The target, an arrestin-like N-terminal domain-containing protein from a Marinimicrobia bacterium: MKRLIVLILLMAGTPTAQPAPLFEIDVRLRVVNSDMLYVVVQVDNRSGRKVTELAGYITESKPKERIVSEQRIVHVHPYDPVLTDGQTTIRGYTYPFEVSMDHRFRYHISRVTFRNDNRVFAWSPSDGLIRVE

The starting binder, a nanobody of 119 residues: QVKLQESGGGLVQPGESLTLSCAVSVRLSPDWVMGWYRQAPGKQREMVASIILDDFTNYLDSVKGRFTVSRDNTKNTVKLQMNSLKPEDTAIYYCNANRNSSSGDYNYWGQGTQVTVSS

The predicted pose of the binder on its target:
């Protein structure tokens, strides 16, 4: 008697080995009494490379992801000290505090450059580096 | 125009402490990023510590637990407490003030103060 072994492939959420993201982004909100909403953007450089420029946009969106504002934030200017691997950079932007607390703030890297590389990239967790220049 | 003036550098022995101070010529709102950078001979200037919103801090990994950045808005000063100093902390230390806004990006540096840790 031959046993028919039916191989049941349990593929519930099979993780593919993904490399660690080149950058980690954390966006925090802080209400300052009677005045302002501070939006604080932290970017961790995990690329293994020296970052010579890092810039992007904070987007403010209402529920269902309708974008209502964009603000440019530069974390590393070309004339600033390089952001080395493992270092973190923090920038903030101030918004008037009169708005519903249900707005969502996200940061999007639109421009990153590296030491000894003349190419310019955008970056996202899903697409990685995309050459834009 | 923002002017930054560092003080408190000097020559110390390993394991000793120093407090660096940065006098700021005007009051800066909490959304300015205040930072300390250092540059050793032959090396790149590197961020050591930064502070925004008076309590949101970041540190270079090699100084975590030894250095503390703080900001005193009543005195318009930013301080770097440096404990358990090592020879590898020898550098010129620079104060930095940074802000992004709709009217532009602002970036100011002090002239630096020397810290030397000898054995």
């Amino acid at each position: 008697m031959k046993r028919l072994i039916v191989l049941i492939l349990l593929m519930a959420g099979t993780p593919t080995a993904q490399p660690a993201p080149l950058f980690e982004i954390d966006v925090r909100l802080r209400v300052v009494n009677s005045d302002m909403l501070y939006v604080v953007v932290q970017v961790d450089n995990r690329s293994g490379r020296k970052v010579t420029e890092l810039a992007g946009y904070i987007t403010e969106s209402k529920p269902k992801e309708r974008i209502v504002s964009e603000q440019r934030i530069v974390h590393v200017h070309p004339y600033d000290p390089v952001l080395t691997d493992g270092q973190t950079t923090i920038r903030g932007y101030t918004y008037p505090f009169e708005v519903s607390m249900d707005h969502r703030f996200r940061y999007h890297i639109s421009r990153v450059t590296f030491r000894n590389d003349n190419r310019v990239f955008a970056w996202s967790p899903s697409d990685g580096l995309i050459r834009v220049e | 125009q923002v002017k930054l003036q560092e003080s408190g550098g000097g020559l110390v022995q390993p394991g000793e402490s120093l407090t660096l101070s940065c006098a700021v010529s005007v009051r800066l709102s909490p959304d300015w990023v205040m930072g300390w950078y250092r540059q050793a001979p032959g090396k790149q200037r590197e961020m050591v510590a930064s502070i925004i919103l008076d309590d949101f801090t970041n540190y270079l990994d090699s100084v975590k637990g030894r250095f503390t950045v703080s900001r005193d808005n009543t005195k318009n000063t930013v301080k770097l407490q440096m404990n358990s100093l090592k020879p590898e902390d020898t550098a010129i230390y620079y104060c930095n003030a940074n802000r992004n806004s709709s009217s532009g990006d602002y970036n100011y540096w002090g002239q630096g103060t020397q810290v030397t840790v000898s054995s």

The site lay across the target's strands and neighbouring loops. The binder's CDR1 and CDR2 covered a patch where the target's Y38, V40 and I90 sat beside R28, R30 and R91. CDR3 reached the target's I73, V74, H77, Y79 and D80, while the framework rested on the target's P81. Residues are numbered sequentially along each chain, not by an antibody scheme.

Every structure and outcome here was computed, and none was measured. Each step changed the parent, meaning the best design so far, and was compared with it.

Step 1, I52W with L53F in CDR2, gave a much poorer predicted binder. In the parent, L53 lay against the target's R30, Y38 and V40, and I52 only grazed V40 and I90 through G92. The variant could not be placed reliably. Two enlarged neighbours may have crowded this surface, though neither was tested alone.

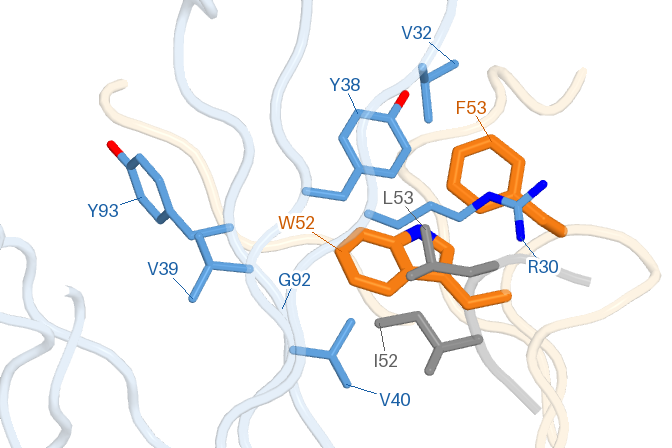
I52W and L53F near the target's R30, Y38, V40 and G92, with old side chains in gray, new ones in orange and target residues in blue. Here and below, any dashes link polar atoms that lie close in one sampled model; a bond that most other predictions lack is treated as absent in the text.

Step 2 combined N98Y and N107D in CDR3 and was also a much poorer predicted binder. Y98 kept N98's contact with the target's R91, touched H77 and hydrogen-bonded to the V74 backbone, a bond the binder's N100 lost. N107 had hydrogen-bonded to the target's D80, whereas D107 put a negative charge beside that acid. Repulsion plausibly outweighed the tyrosine's new contacts.

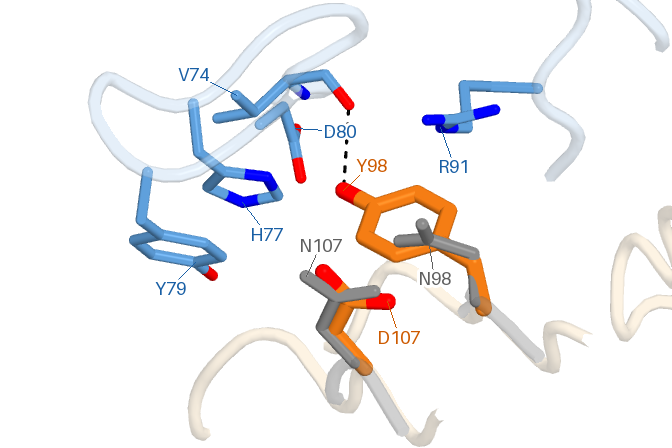
N98Y and N107D with the target's V74, H77, D80 and R91.

In step 3, N107S alone made a better predicted binder and became the parent. Like asparagine, serine touched the target's Y79 and hydrogen-bonded to D80. Nearby, the binder's D105 left the target's H77 and took over N100's bond to the V74 backbone. A smaller, neutral side chain may have let the loop settle, but the contacts did not clearly explain the gain.

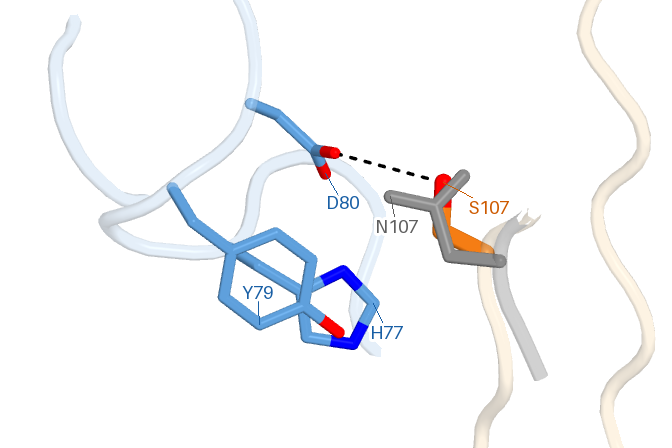
N107S beside the target's H77, Y79 and D80.

Step 4 paired P30S in CDR1 with N98E and produced a much poorer predicted binder, with no dependable pose. The binder's P30 had rested on the target's Y38, and N98 had by now formed a hydrogen bond to the target's R91. Glutamate might seem a natural partner for arginine, but any benefit was invisible in this pair.

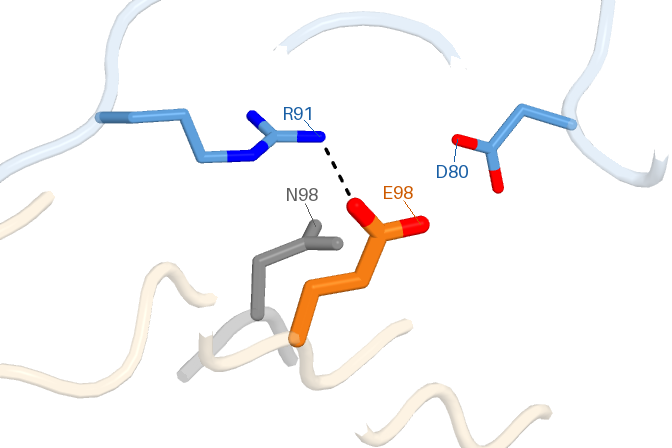
N98E with the target's D80 and R91.

V33L, in CDR1, made step 5 a much poorer predicted binder. Valine had sat against the target's R91, and with leucine the complex could not be modelled with confidence. That one extra carbon and a shifted branch cost so much suggested a tight space or a role in shaping the loop.

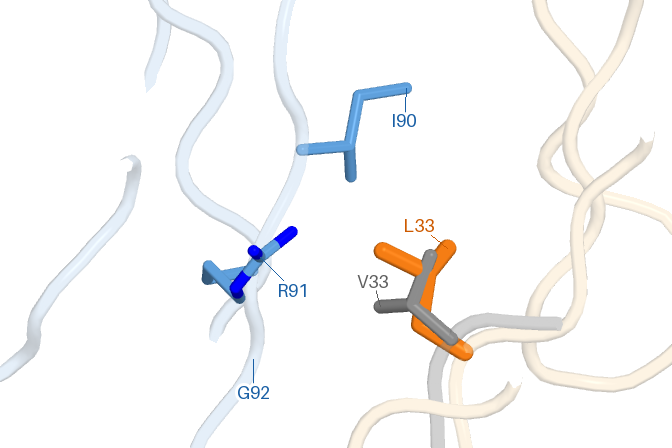
V33L near the target's I90, R91 and G92.

Step 6 introduced L53F with N100Q, and this better predicted binder became the parent. L53 had been touching the target's R30 and Y38. F53 spread over Y38, V40, G92 and Y93, and its backbone hydrogen-bonded to R30, as might be expected of a flat ring suiting a broad, partly aromatic surface. In CDR3, Q100 kept N100's contact with the target's I73 and added V74, including a backbone hydrogen bond.

The credit could not be divided, and the binder's P30 and D31 lost contacts with the target's Y38 and T94, respectively. Still, F53 was evidently acceptable, which pointed to W52, or the combination, as the trouble in step 1.

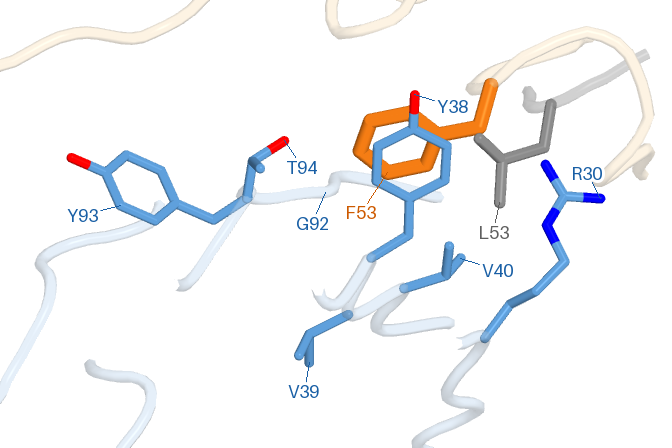
L53F among the target's R30, Y38, V40, G92 and Y93.

A much poorer predicted binder came from step 7, I52F with F53D. F52 reached the target's Y38 but gave up I52's contact with I90. D53 formed a salt bridge with the target's R30, at the cost of all the ring's packing. Apparently neither the charge pair nor a ring one position earlier could replace that coverage.

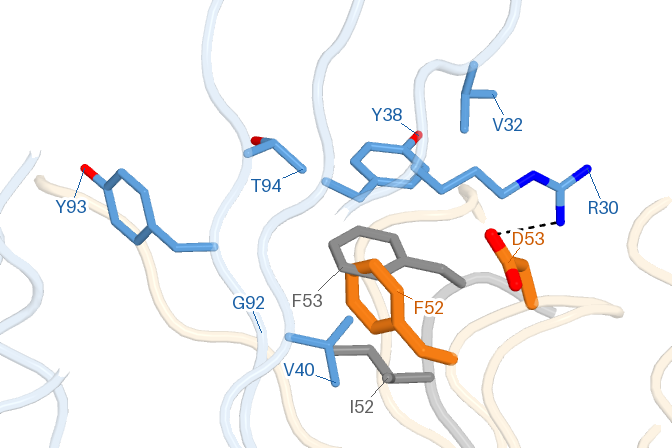
I52F and F53D with the target's R30, Y38, V40 and G92.

Step 8, P30K, yielded a poorer predicted binder. Proline and lysine alike only brushed the target's Y38, so direct contacts explained little. A positive charge may have been unwelcome on this arginine-rich face.

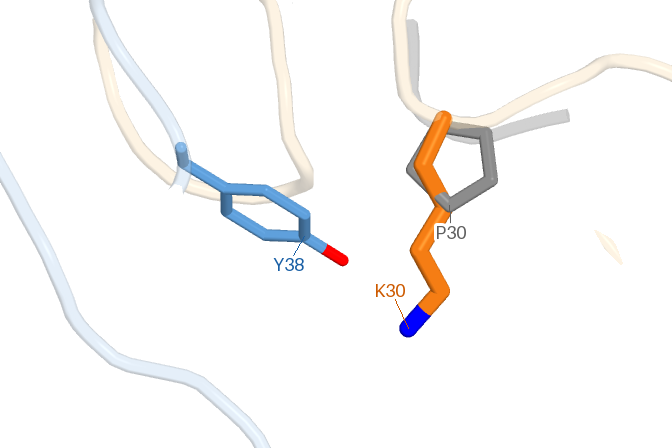
P30K next to the target's Y38.

With F53V and F56D, step 9 was a much poorer predicted binder and had no trustworthy placement. The binder's F56 had lain across the target's R28, R30 and V40, next to the patch under F53. Removing both rings probably stripped away much of CDR2's buried surface, even though aspartate offered the arginines an opposite charge.

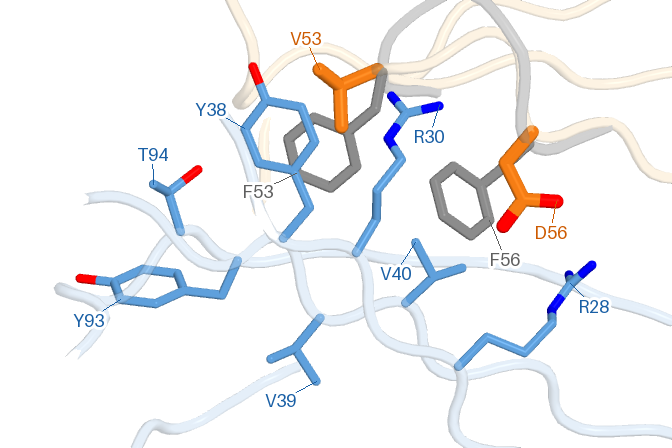
F53V and F56D, laid onto the parent's pose, near the target's R28, R30, Y38 and V40.

Step 10 made Q100A and D105H in CDR3, for a poorer predicted binder. Alanine lost glutamine's contacts with the target's I73 and V74, including the hydrogen bond. In this parent, D105 formed a salt bridge with the target's R72 and was again bonded to H77. Histidine held H77 and added Y79 but lost the salt bridge. Either loss could have mattered.

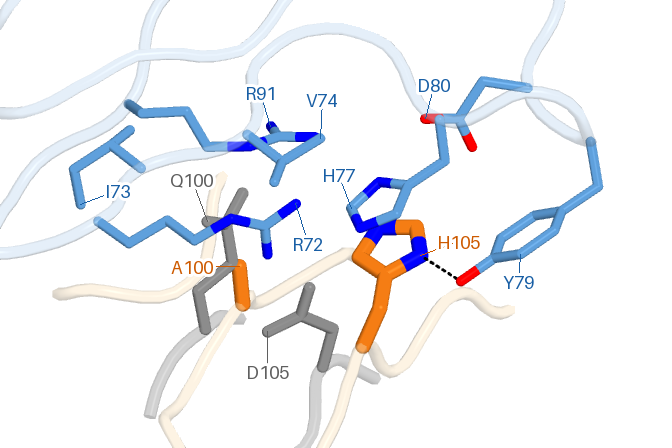
Q100A and D105H with the target's R72, I73, V74, H77 and Y79.

F56I on its own, in step 11, gave a much poorer predicted binder. Isoleucine kept the target's V40 but no longer reached R28 or R30, and the binder's S50 and I52 both came away from the target's I90. Hydrophobicity alone was therefore not enough. An aromatic face can lie along arginine side chains, and here it seemed to steady the rest of CDR2 too.

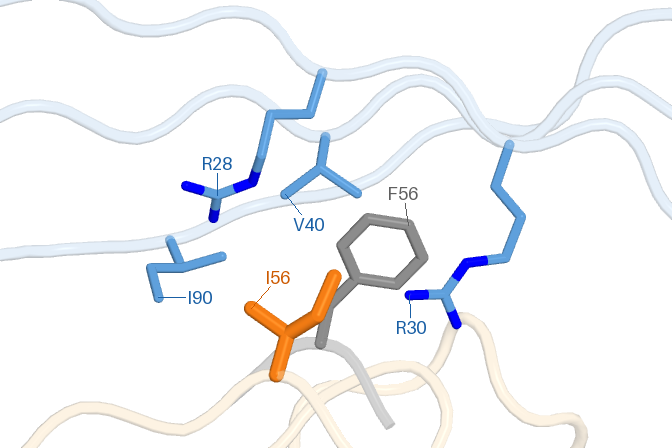
F56I near the target's R28, R30, V40 and I90.

Step 12 tried D55E and D105N, and the result was a poorer predicted binder. In CDR2, E55 preserved D55's salt bridge with the target's R30. N105 touched the target's V74 and H77 but lost the salt bridge to R72 and the hydrogen bond to H77. As in step 10, the missing charge was a reasonable suspect, though the longer glutamate could have contributed.

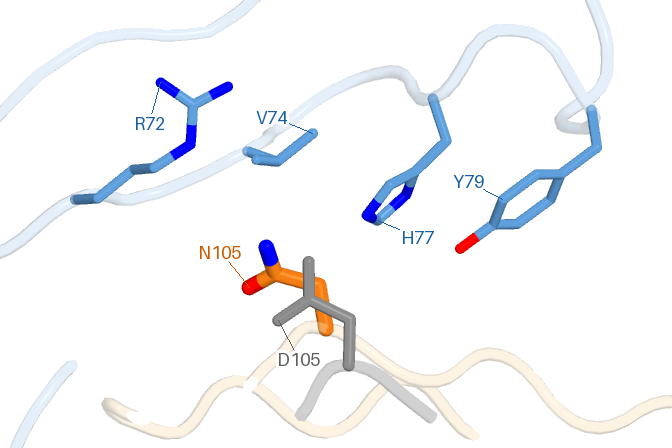
D105N with the target's R72, V74, H77 and Y79.

F53S and N58D together made step 13 a much poorer predicted binder, without a reliable pose. Serine was too small to cover the ring's patch around the target's Y38 and V40. N58, also in CDR2, had hydrogen-bonded to the target's T88 and touched I90, and aspartate lacks its hydrogen-donating amide. Both changes may have hurt.

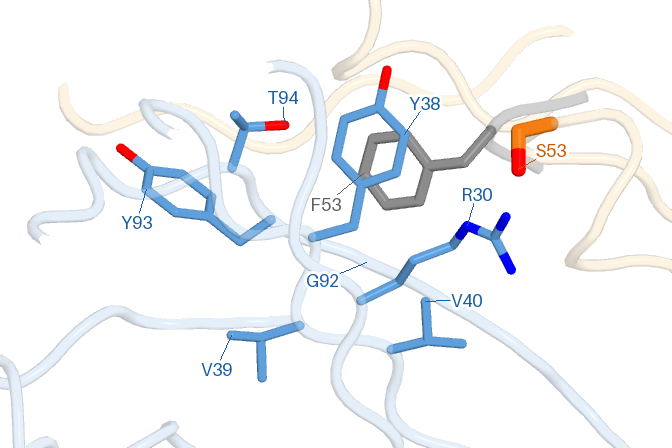
F53S near the target's R30, Y38, V40 and Y93.

Step 14, F56Y with T57M, led to a poorer predicted binder. Tyrosine stayed on the target's R28 and V40 but lost R30. T57 had only skimmed R28, and methionine found no lasting partner. The binder's F53 also slipped off the target's Y93. The setback was smaller than with F56I, consistent with a ring preserving part of the fit.

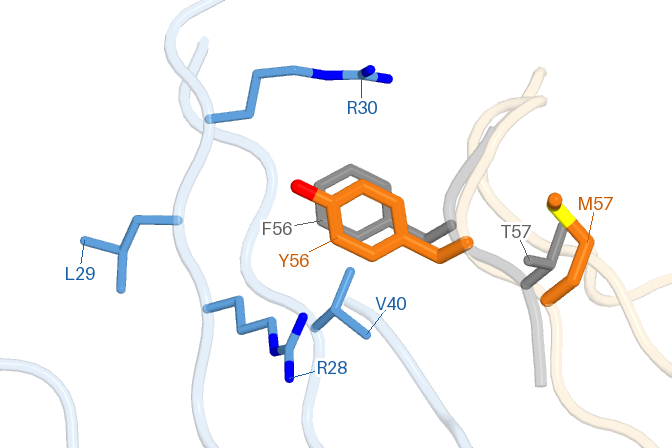
F56Y and T57M with the target's R28, R30 and V40.

In step 15, S50R and D105S gave a much poorer predicted binder that could not be confidently positioned. The binder's small S50, in CDR2, had sat against the target's I90, where a long, charged arginine would probably be hard to fit. S105 meanwhile removed the charge that had paired with the target's R72.

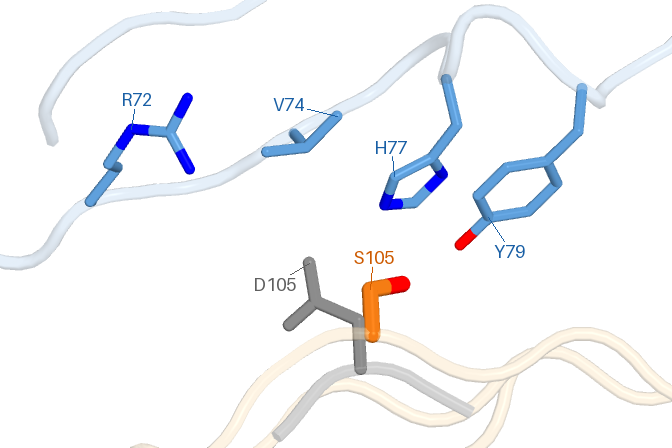
D105S beside the target's R72, V74, H77 and Y79.

Step 16 brought F53I with D55Q and was a much poorer predicted binder. Of the surface F53 had covered, isoleucine retained only the target's Y38. Q55 hydrogen-bonded to the target's R30 where D55 had made a salt bridge. Reduced packing and the lost charge pair were both plausible causes.

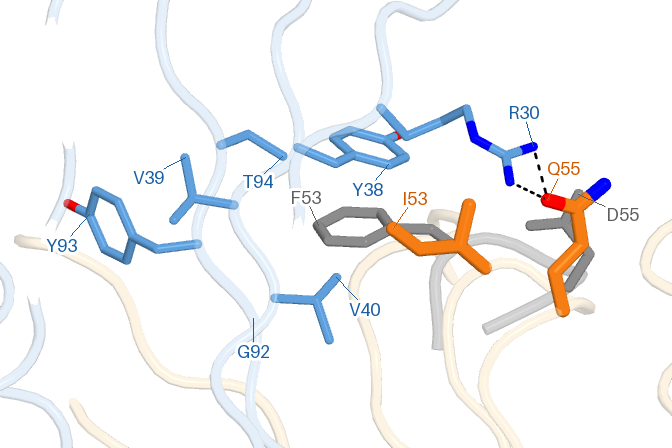
F53I and D55Q with the target's R30, Y38, V40 and Y93.

The lone change of step 17, P30Y, produced a much poorer predicted binder. Tyrosine settled against the target's Y38, which proline had hardly reached, and the binder's D54 gained a salt bridge with the target's R30. However, F53 lost the target's Y93, and N58 lost a hydrogen bond to the target's T88. The new ring may have nudged CDR2 out of place, so added contacts need not mean a better fit.

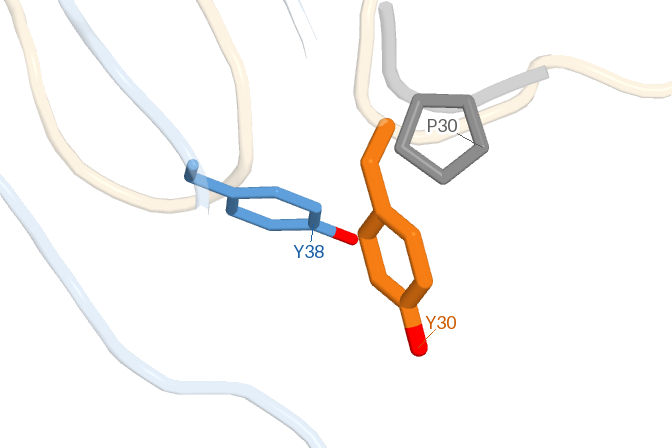
P30Y beside the target's Y38.

Step 18 combined P30L with Q100S, giving a better predicted binder that was carried forward. Leucine, like proline, made only glancing contact with the target's Y38. Serine gave up glutamine's contact with the target's I73 but still touched V74 and bonded to its backbone, which alanine had not done in step 10. Elsewhere, the binder's V33, Q44 and S101 gained contacts with the target's I90, K50 and Y93, respectively. This suggested a small reseating of the binder, though neither change could be credited alone.

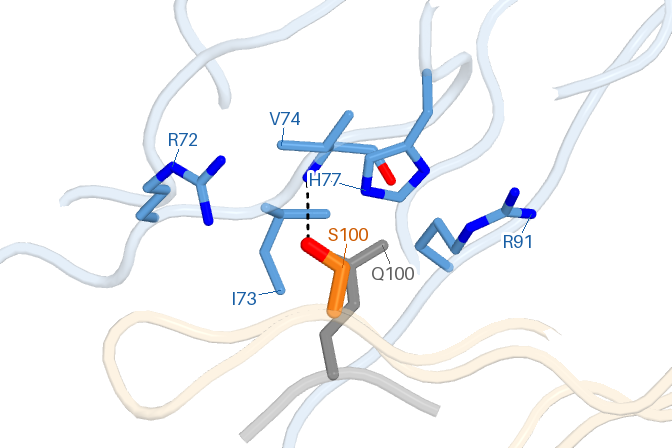
Q100S with the target's R72, I73, V74 and H77.

That design was the best overall. It carried P30L, L53F, N100S and N107S, had a confidently modelled interface and was a much better predicted binder than the start.

Its sequence: QVKLQESGGGLVQPGESLTLSCAVSVRLSLDWVMGWYRQAPGKQREMVASIIFDDFTNYLDSVKGRFTVSRDNTKNTVKLQMNSLKPEDTAIYYCNANRSSSSGDYSYWGQGTQVTVSS

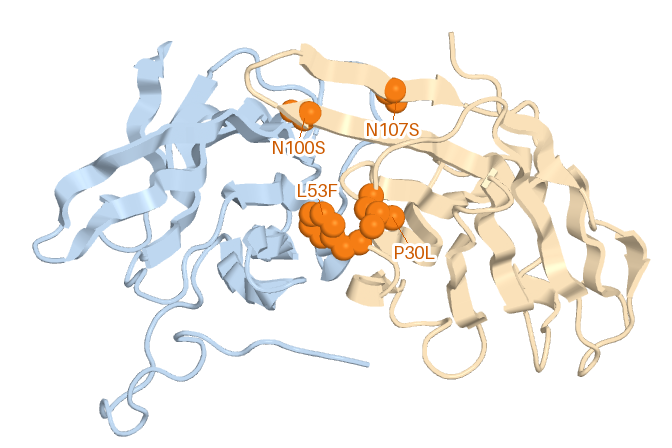
The whole final complex, with the target in pale blue, the binder in pale orange and side chains that differ from the start as orange spheres.

Against this target, the predictions favored an interface built on CDR2. That meant phenylalanine at binder position 53 over the target's Y38, V40, G92 and Y93, and another at 56 along R28, R30 and V40. The evidence was cleanest at 56, since 53 was always changed alongside another position. Around these rings, the best design kept a compact V33 and I52 against the target's I90 and R91, an acidic D55 paired with R30, and N58 bonded to T88.

In CDR3, the predictions favored modest polar side chains: N98 for the target's R91, a hydrogen-bond donor at 100 for the V74 backbone, and aspartate at 105 for R72 and H77. The binder's S102 also bonded to the target's Q71 and the R72 backbone, and the framework's Y37, R45 and W109 rested on P81, though none of these was varied. Serine was preferred at 107, despite having no steady target contact in the final model.

The designs that fared worse in prediction added bulk at binder positions 33, 50 or 52, gave up either CDR2 ring, removed the charge at 105, or placed an acid beside the target's D80. Many of these changes came in pairs, so they remained cautions rather than isolated effects. At binder position 30, the predictions allowed proline or leucine and argued against lysine and tyrosine.